Designing a minibinder against a bacterial RimJ/RimL family N-acetyltransferase

The target acetyltransferase: MTHKIVTERLRLRNWRESDLPVWAAMNADPEVREHLGRLLTPDEAAASMTAFQDDLDRNGFGFWAVEVHSTGEFIGFTGLDRVDEGMPFHGVEIGWRLARSAWGHGYATEAARAVLAYGFDTVELPEILAVTARTNLRSQAVMHRIGMTTDATDDFDDPEPDSPELRRQVLYRRRRDQRD

The starting binder, 71 residues long: MRMSEARLRRERIEYHARQIVELRRAGRRPDLEGYPPEALEVARRFLALPEEERARGAESMIRLVREVLAA

Predicted complex (target, then binder):
């Protein structure tokens, strides 16, 4: 059973087929992908949307589609994902990816705060991680604003970076019992 | 957040395998040349599973994708 998260301006919800055109366009946008790697094909975007919804159905958490209340506009995702076995760390990470038109409104911070609360209070995770390229200052700023901290000893290299600039990754953490 | 090439590949194979399974269940014949060979194999194995395993849906499909791609 999947859950919906509501904030002041946003609804984090199940994916819909109607999200796909915007989601595919976002993943073909080099500015959105700047710190993530190569552009995705429409086929890859469709597959990722299906996989994200499967995670929500199976685990009760995952990457939710983000919708703006006032307009009904789909603007990307925010959510939780289990770390793959091949990574040098373990646990559950928080992530987001928003359309360029949605940047600059505090939406990532607003959604991410609600996802952290859900992860700690409902899923009862002891810790939540976030990972991003060292060059992704915008995402790191969000991580700071939501109370996550980083330690340089946790920095690591992406084993298959799309470019040299994306090799170095930083890891942020927040524990459930951590004071704000 | 970046998805690895391996994860993107697993997601594509699963996506196509589900399409094949749904077409078969609807009595339609998929165009086999239009699908990755790995997706055809996953679909074949999924359809050959016992009923209780097929009823698990995504769980069984994800396991089969990992098995086929690990071979």
């Amino acid at each position: 059973m999947t859950h919906k998260i509501v904030t002041e301006r946003l609804r984090l919800r199940n994916w819909r087929e109607s999200d796909l055109p915007v989601w595919a366009a976002m993943n073909a946008d080099p500015e959105v992908r700047e710190h993530l790697g190569r552009l995705l094909t429409p086929d890859e975007a469709a597959a990722s949307m299906t996989a994200f919804q499967d995670d929500l159905d199976r685990n009760g958490f995952g990457f939710w589609a983000v919708e703006v209340h006032s307009t009904g506009e789909f603007i990307g995702f925010t959510g939780l994902d289990r770390v793959d076995e091949g990574m040098p760390f373990h646990g559950v990470e928080i992530g987001w990816r928003l359309a360029r038109s949605a940047w600059g409104h505090g939406y990532a911070t607003e959604a991410a705060r609600a996802v952290l609360a859900y992860g700690f209070d409902t899923v009862e995770l002891p810790e939540i991680l976030a990972v991003t390229a060292r060059t992704n200052l915008r995402s790191q700023a969000v991580m700071h604003r939501i109370g996550m901290t980083t330690d340089a000893t946790d920095d690591f290299d992406d084993p298959e970076p799309d470019s040299p600039e994306l090799r170095r990754q930083v890891l942020y953490r927040r524990r459930r019992d951590q004071r704000d | 957040m970046r998805m690895s090439e391996a994860r993107l590949r697993r997601e594509r194979i699963e996506y196509h395998a589900r399409q094949i399974v749904e077409l078969r269940r609807a009595g339609r014949r998929p165009d086999l040349e239009g699908y990755p060979p790995e997706a055809l194999e996953v679909a074949r194995r999924f359809l050959a599973l016992p009923e209780e395993e097929r009823a698990r849906g995504a769980e069984s499909m994800i396991r089969l994708v990992r098995e086929v791609l690990a071979a």

The site is rich in acidic residues. A target helix running through D43, A47, A51 and D54 lies against the binder's first helix, while the binder's opening loop reaches target F52, F63 and E93. Target loops add L36, R38, L40, D84, D158 and D162.

All structures and effects here are computed: a prediction, not an assay, decides each outcome. Each variant is made from and compared with the reference, meaning the best design so far.

1. Q: In which direction does E to R at position 5 shift predicted affinity? A: Sharply downward. Binder E5 forms a salt bridge with target R38, although it also sits near the like charge of D162. With arginine, the binder cannot be placed reliably. The likely reason is that attraction to R38 turns into repulsion.

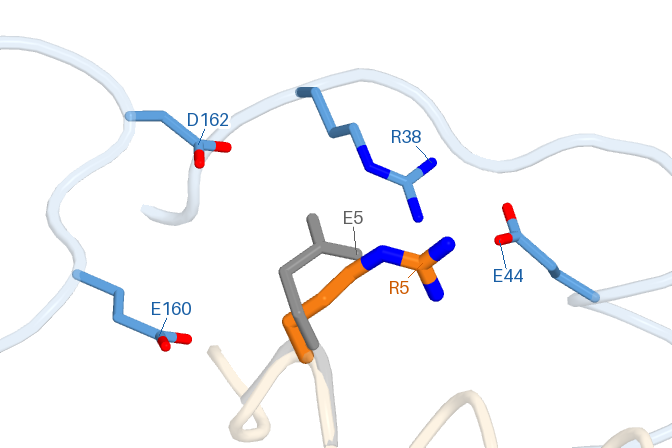
E to R at position 5, overlaid on the reference pose near target R38 and D162, with the old side chain gray, the new one orange and target residues blue. Each close-up shows one of several predicted models, with close polar atoms joined by dashes; the discussion ignores those that don't recur across predictions.

2. Q: Does Y to I at position 15 enhance affinity over the reference? A: No, predicted affinity is greatly diminished. Binder Y15 lies across target A46, A47 and T50, and the variant has no dependable binding position. The shorter, branched isoleucine probably cannot cover these small residues as a broad ring does.

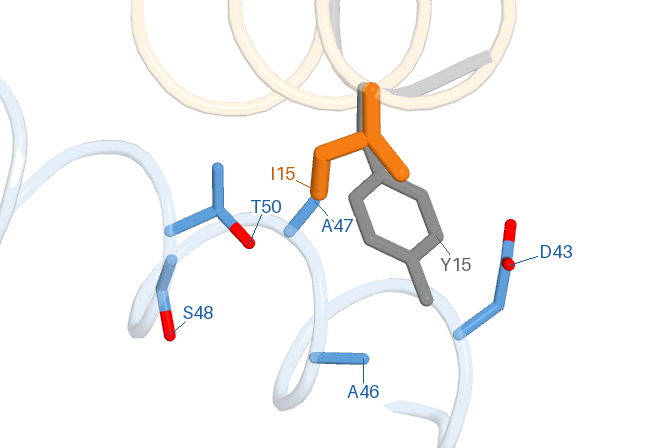
Y to I at position 15, overlaid on the reference pose near target A46, A47 and T50.

3. Q: With E to Q at position 11, does the binder hold on more tightly? A: Seemingly yes, by prediction. Both side chains rest against target A51, and binder M3 loses its contact with target F63, so the contacts do not explain the gain. Shedding a negative charge beside an acidic surface may help. This variant becomes the reference.

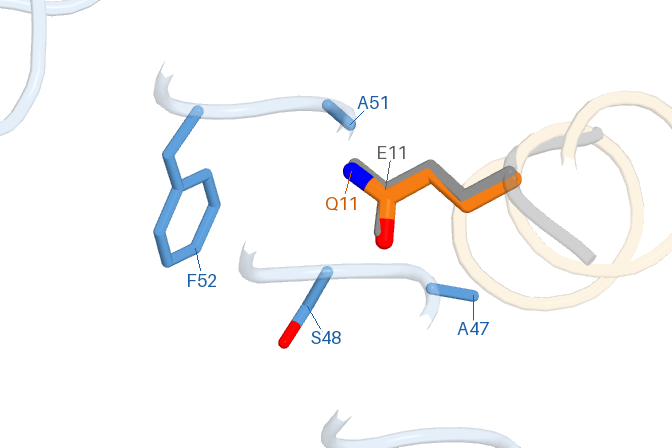
E to Q at position 11, with target A47, S48, A51 and F52.

4. Q: Which way does L to A at position 8 move affinity? A: Steeply downward, as modelled. Binder L8 makes a hydrophobic contact with target L40, and with alanine no convincing complex emerges. A lone methyl group presumably falls short of that leucine.

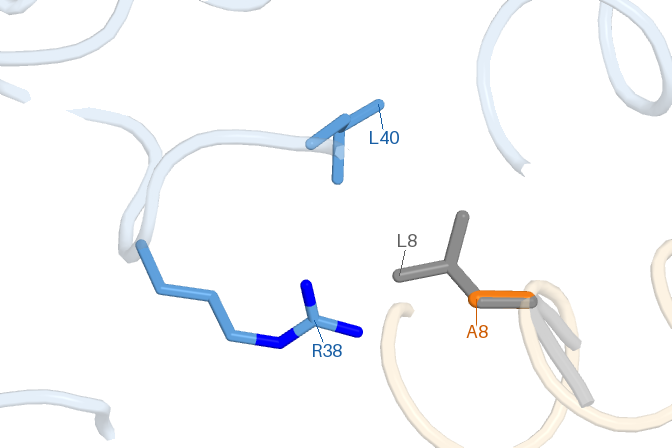
L to A at position 8, overlaid on the reference pose near target R38 and L40.

5. Q: Does the variant with E to D at position 5 show enhanced affinity? A: No, computed affinity is diminished. Aspartate keeps the salt bridge to target R38 and stays near D162. Binder R2 gains a bridge to target D162 but loses packing against D158. Charge alone seems insufficient, and glutamate's extra methylene may give a better fit.

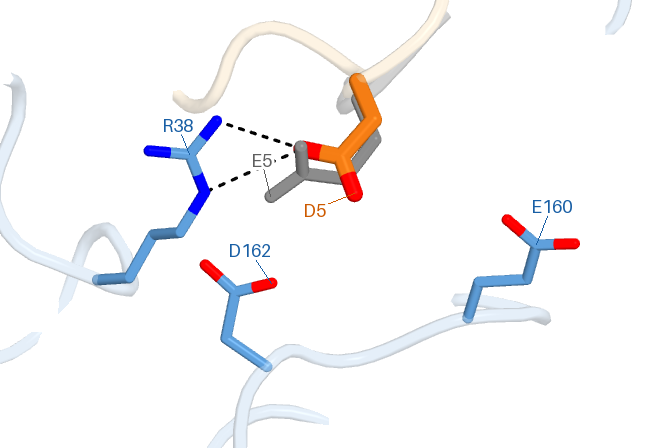
E to D at position 5, with target R38, E160 and D162.

6. Q: Does E to A at position 14 tighten the binder's hold? A: Seemingly yes; the predicted grip is firmer. Binder E14 sits near the like charge of target D54, whereas alanine makes no lasting contact, which suggests relief of repulsion. Binder Q11 and I62 also pick up target A47 and R58 respectively, while binder M1 leaves target D81. The substitution is carried forward.

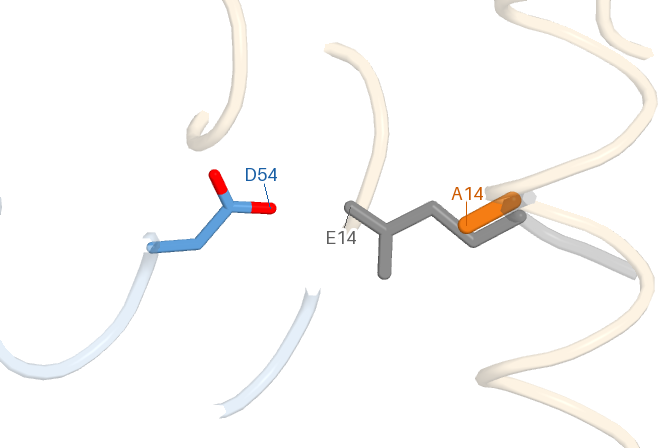
E to A at position 14, with target D54.

7. Q: In which direction does R to L at position 12 shift affinity? A: Upward; predicted affinity rises. Binder R12 bridges to target D43 and touches E44, while leucine simply nestles against both. The contact from binder Q11 to target S48 also goes, as does the hydrogen bond from binder H16 to D43. These losses leave the gain unexplained, though an exposed salt bridge may be worth less than a compact, helix-friendly leucine. This is the new reference.

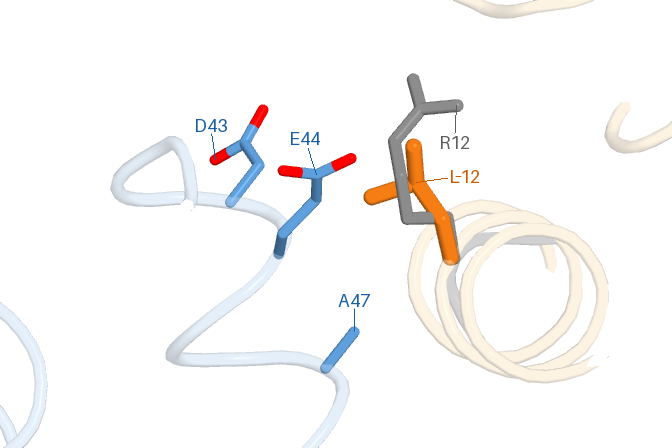
R to L at position 12, with target D43, E44 and A47.

8. Q: Is affinity enhanced by R to L at position 18? A: No, it is predicted to be much diminished. Binder R18 pairs with target D54, but leucine finds no steady partner. The binder shifts, and its R66 loses a salt bridge to target E85. Unlike the arginine at position 12, this one seems to anchor the helix.

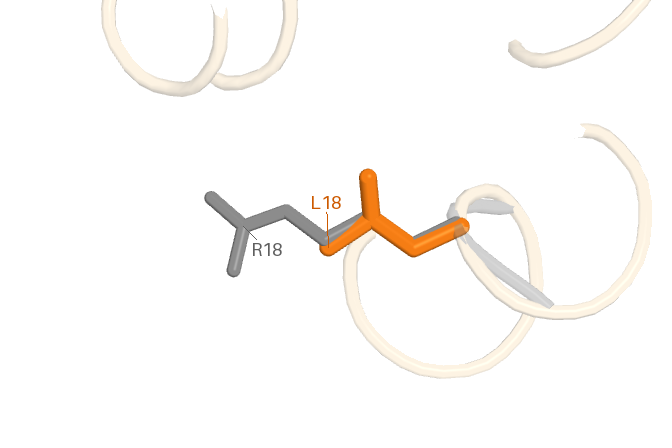
R to L at position 18, with the old binder overlaid on the new pose.

9. Q: Do R to G at position 7, L to F at position 8, R to K at position 10 and L to V at position 12 together give a tighter hold? A: Seemingly not; the predicted grip loosens greatly. In the reference, binder R7 bridges to target D55 and D81, L8 meets target L40, R10 grazes target D84, and L12 covers target D43 and E44. The variant has no reliable placement. Glycine removes a charge and may weaken the helix, but no single substitution can be blamed.

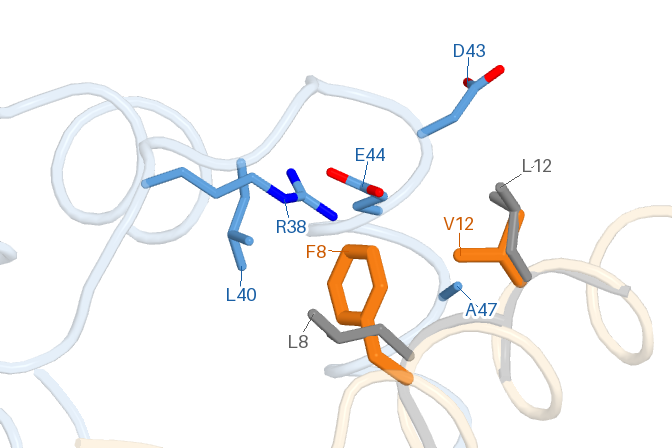
L to F at position 8 and L to V at position 12, overlaid on the reference pose near target L40, D43 and E44.

10. Q: Which way does R to E at position 2 send affinity? A: Far downward, by prediction. From the opening loop, binder R2 lies against target L36, pairs with D158 and hydrogen-bonds to the backbone of E160. With glutamate, the binding position becomes uncertain, plausibly because an acid now faces an acidic loop.

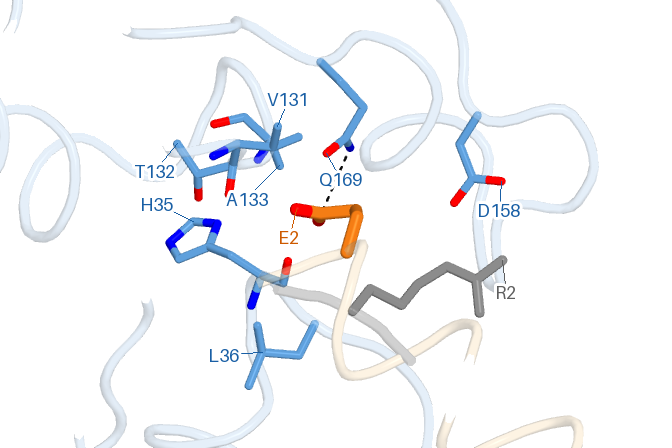
R to E at position 2, with target residues including L36, V131 and D158.

11. Q: Does E to L at position 5 enhance affinity? A: No, modelled affinity falls a long way. Leucine only brushes target R38, where glutamate forms a salt bridge. Binder M1 and R2 gain some packing, but M1 loses a backbone hydrogen bond to target V131. Removing the like charge near target D162 apparently cannot repay the lost bridge.

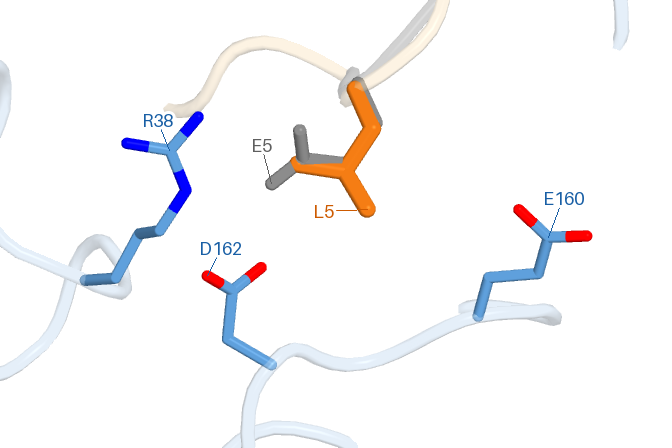
E to L at position 5, with target R38, E160 and D162.

12. Q: Does the variant with M to F at position 3, A to N at position 14, H to K at position 16 and E to A at position 22 hold on more tightly? A: Seemingly yes, as computed. Binder M3 touches target F52, whereas F3 reaches both F52 and F63. Binder K16 turns a faint contact with target D43 into a salt bridge. Binder N14 only skims target T50 and D54, and position 22 has no steady partner before or after. Among other changes, binder R10 gains a bridge to target D84 while binder R7 loses one to target D55. Aromatic packing and charge pairing may both help, but neither is tested alone. All four substitutions enter the reference.

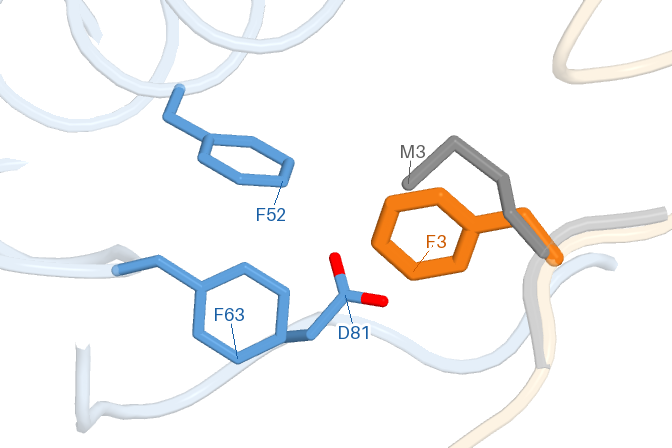
M to F at position 3, with target F52, F63 and D81.

13. Q: In which direction do Y to R at position 15, A to L at position 58, E to K at position 59 and I to L at position 62 shift affinity? A: Sharply downward, in the prediction. Binder Y15 covers target A46 and A47. On the binder's fourth helix, A58 meets target D54, while I62 and, faintly, E59 touch target R58. The variant yields no trustworthy arrangement. Loss of the tyrosine is a suspect, given variant 2, but the other substitutions may contribute.

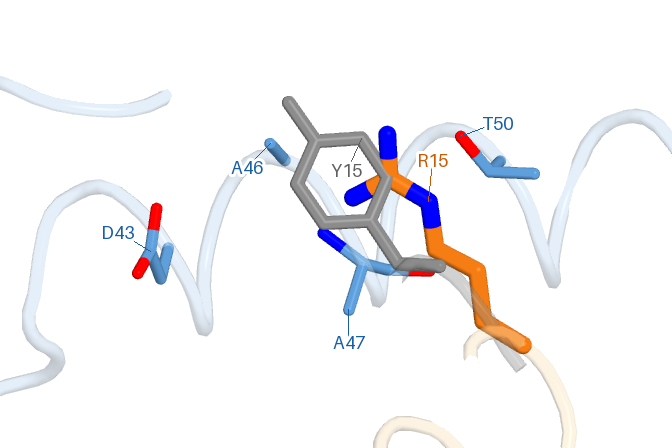
Y to R at position 15, with target D43, A46, A47 and T50.

14. Q: Is affinity enhanced by E to R at position 5, R to F at position 9, Q to E at position 11 and R to K at position 56? A: No, it is expected to diminish. Binder R5 pairs with target D162 in place of R38, and binder E11 keeps target A51 but loses A47 and S48. Positions 9 and 56 make no lasting contact either way. Despite some gains elsewhere, binder F3 and L8 lose target F63 and L40 respectively. The drop agrees with variants 1 and 3, though its causes cannot be separated.

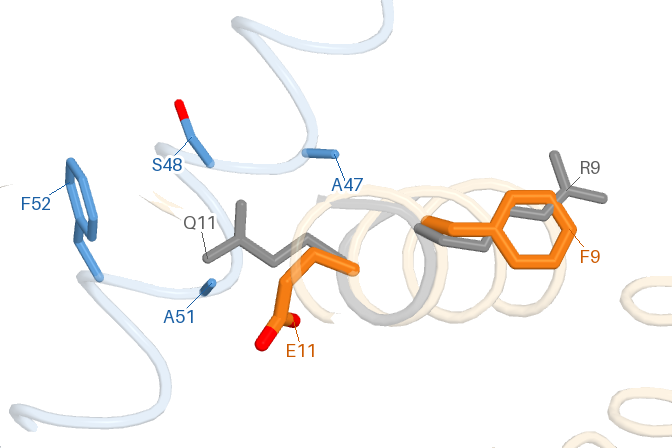
Q to E at position 11 and R to F at position 9, with target A47, S48, A51 and F52.

15. Q: Do F to R at position 3, R to E at position 7, L to S at position 12 and E to Y at position 59 tighten the hold? A: Seemingly not; the modelled grip is far looser. Binder R3 trades aromatic packing for a bridge to target D81, while binder E7 gives up that partner and sits near the like charge of target D84. Binder S12 leaves target D43 and just grazes A47, and position 59 still only brushes target R58. Lost packing and added repulsion may share the blame.

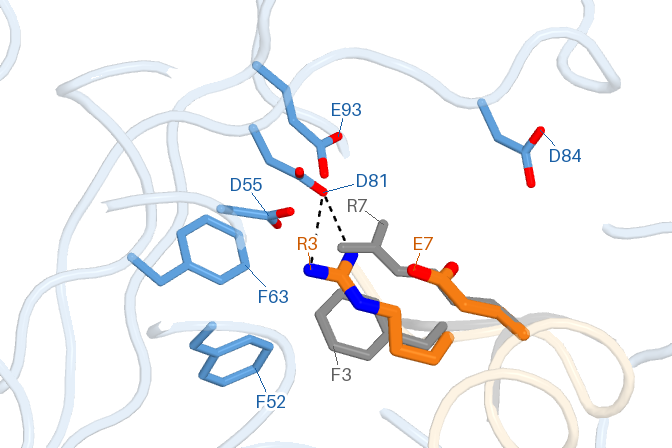
F to R at position 3 and R to E at position 7, with target F52, F63, D81 and D84.

The best design is variant 12, which also carries Q11 and L12 from earlier references. Its interface is confidently modelled, and it is predicted to bind far better than the start.

Its sequence: MRFSEARLRRQLINYKARQIVALRRAGRRPDLEGYPPEALEVARRFLALPEEERARGAESMIRLVREVLAA

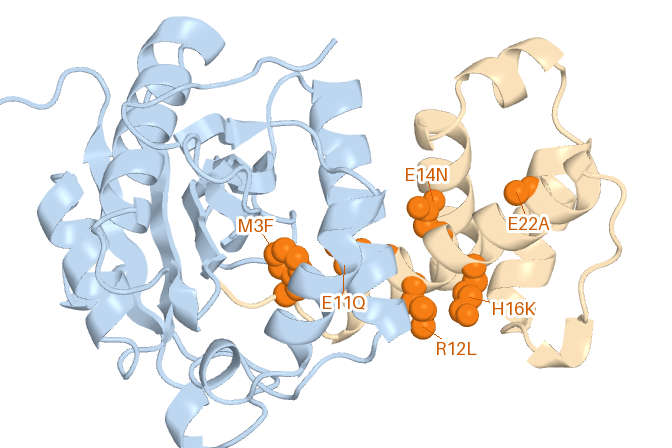
The final complex, with the target pale blue, the binder pale orange and side chains that differ from the start as orange spheres.

What, then, does this target want? The predictions favor positive binder side chains facing its acids, most clearly R2 at target D158 and R18 at target D54. Binder R7, R10 and K16 also form salt bridges, but are changed only in groups. Position 5 prefers the opposite charge: glutamate, facing target R38, does better than aspartate, leucine or arginine.

For packing, the predictions favor binder L8 on target L40, binder Y15 over target A46 and A47, and leucine over arginine at position 12. Binder F3 against target F52 and F63 also looks suitable, though its own contribution is unknown. Positions 11 and 14 fare better neutral than acidic. The changes to avoid, by these predictions, are shrinking positions 8 or 15, placing an acid at 2, 11 or 14, and giving up the salt bridges at 2, 5 or 18.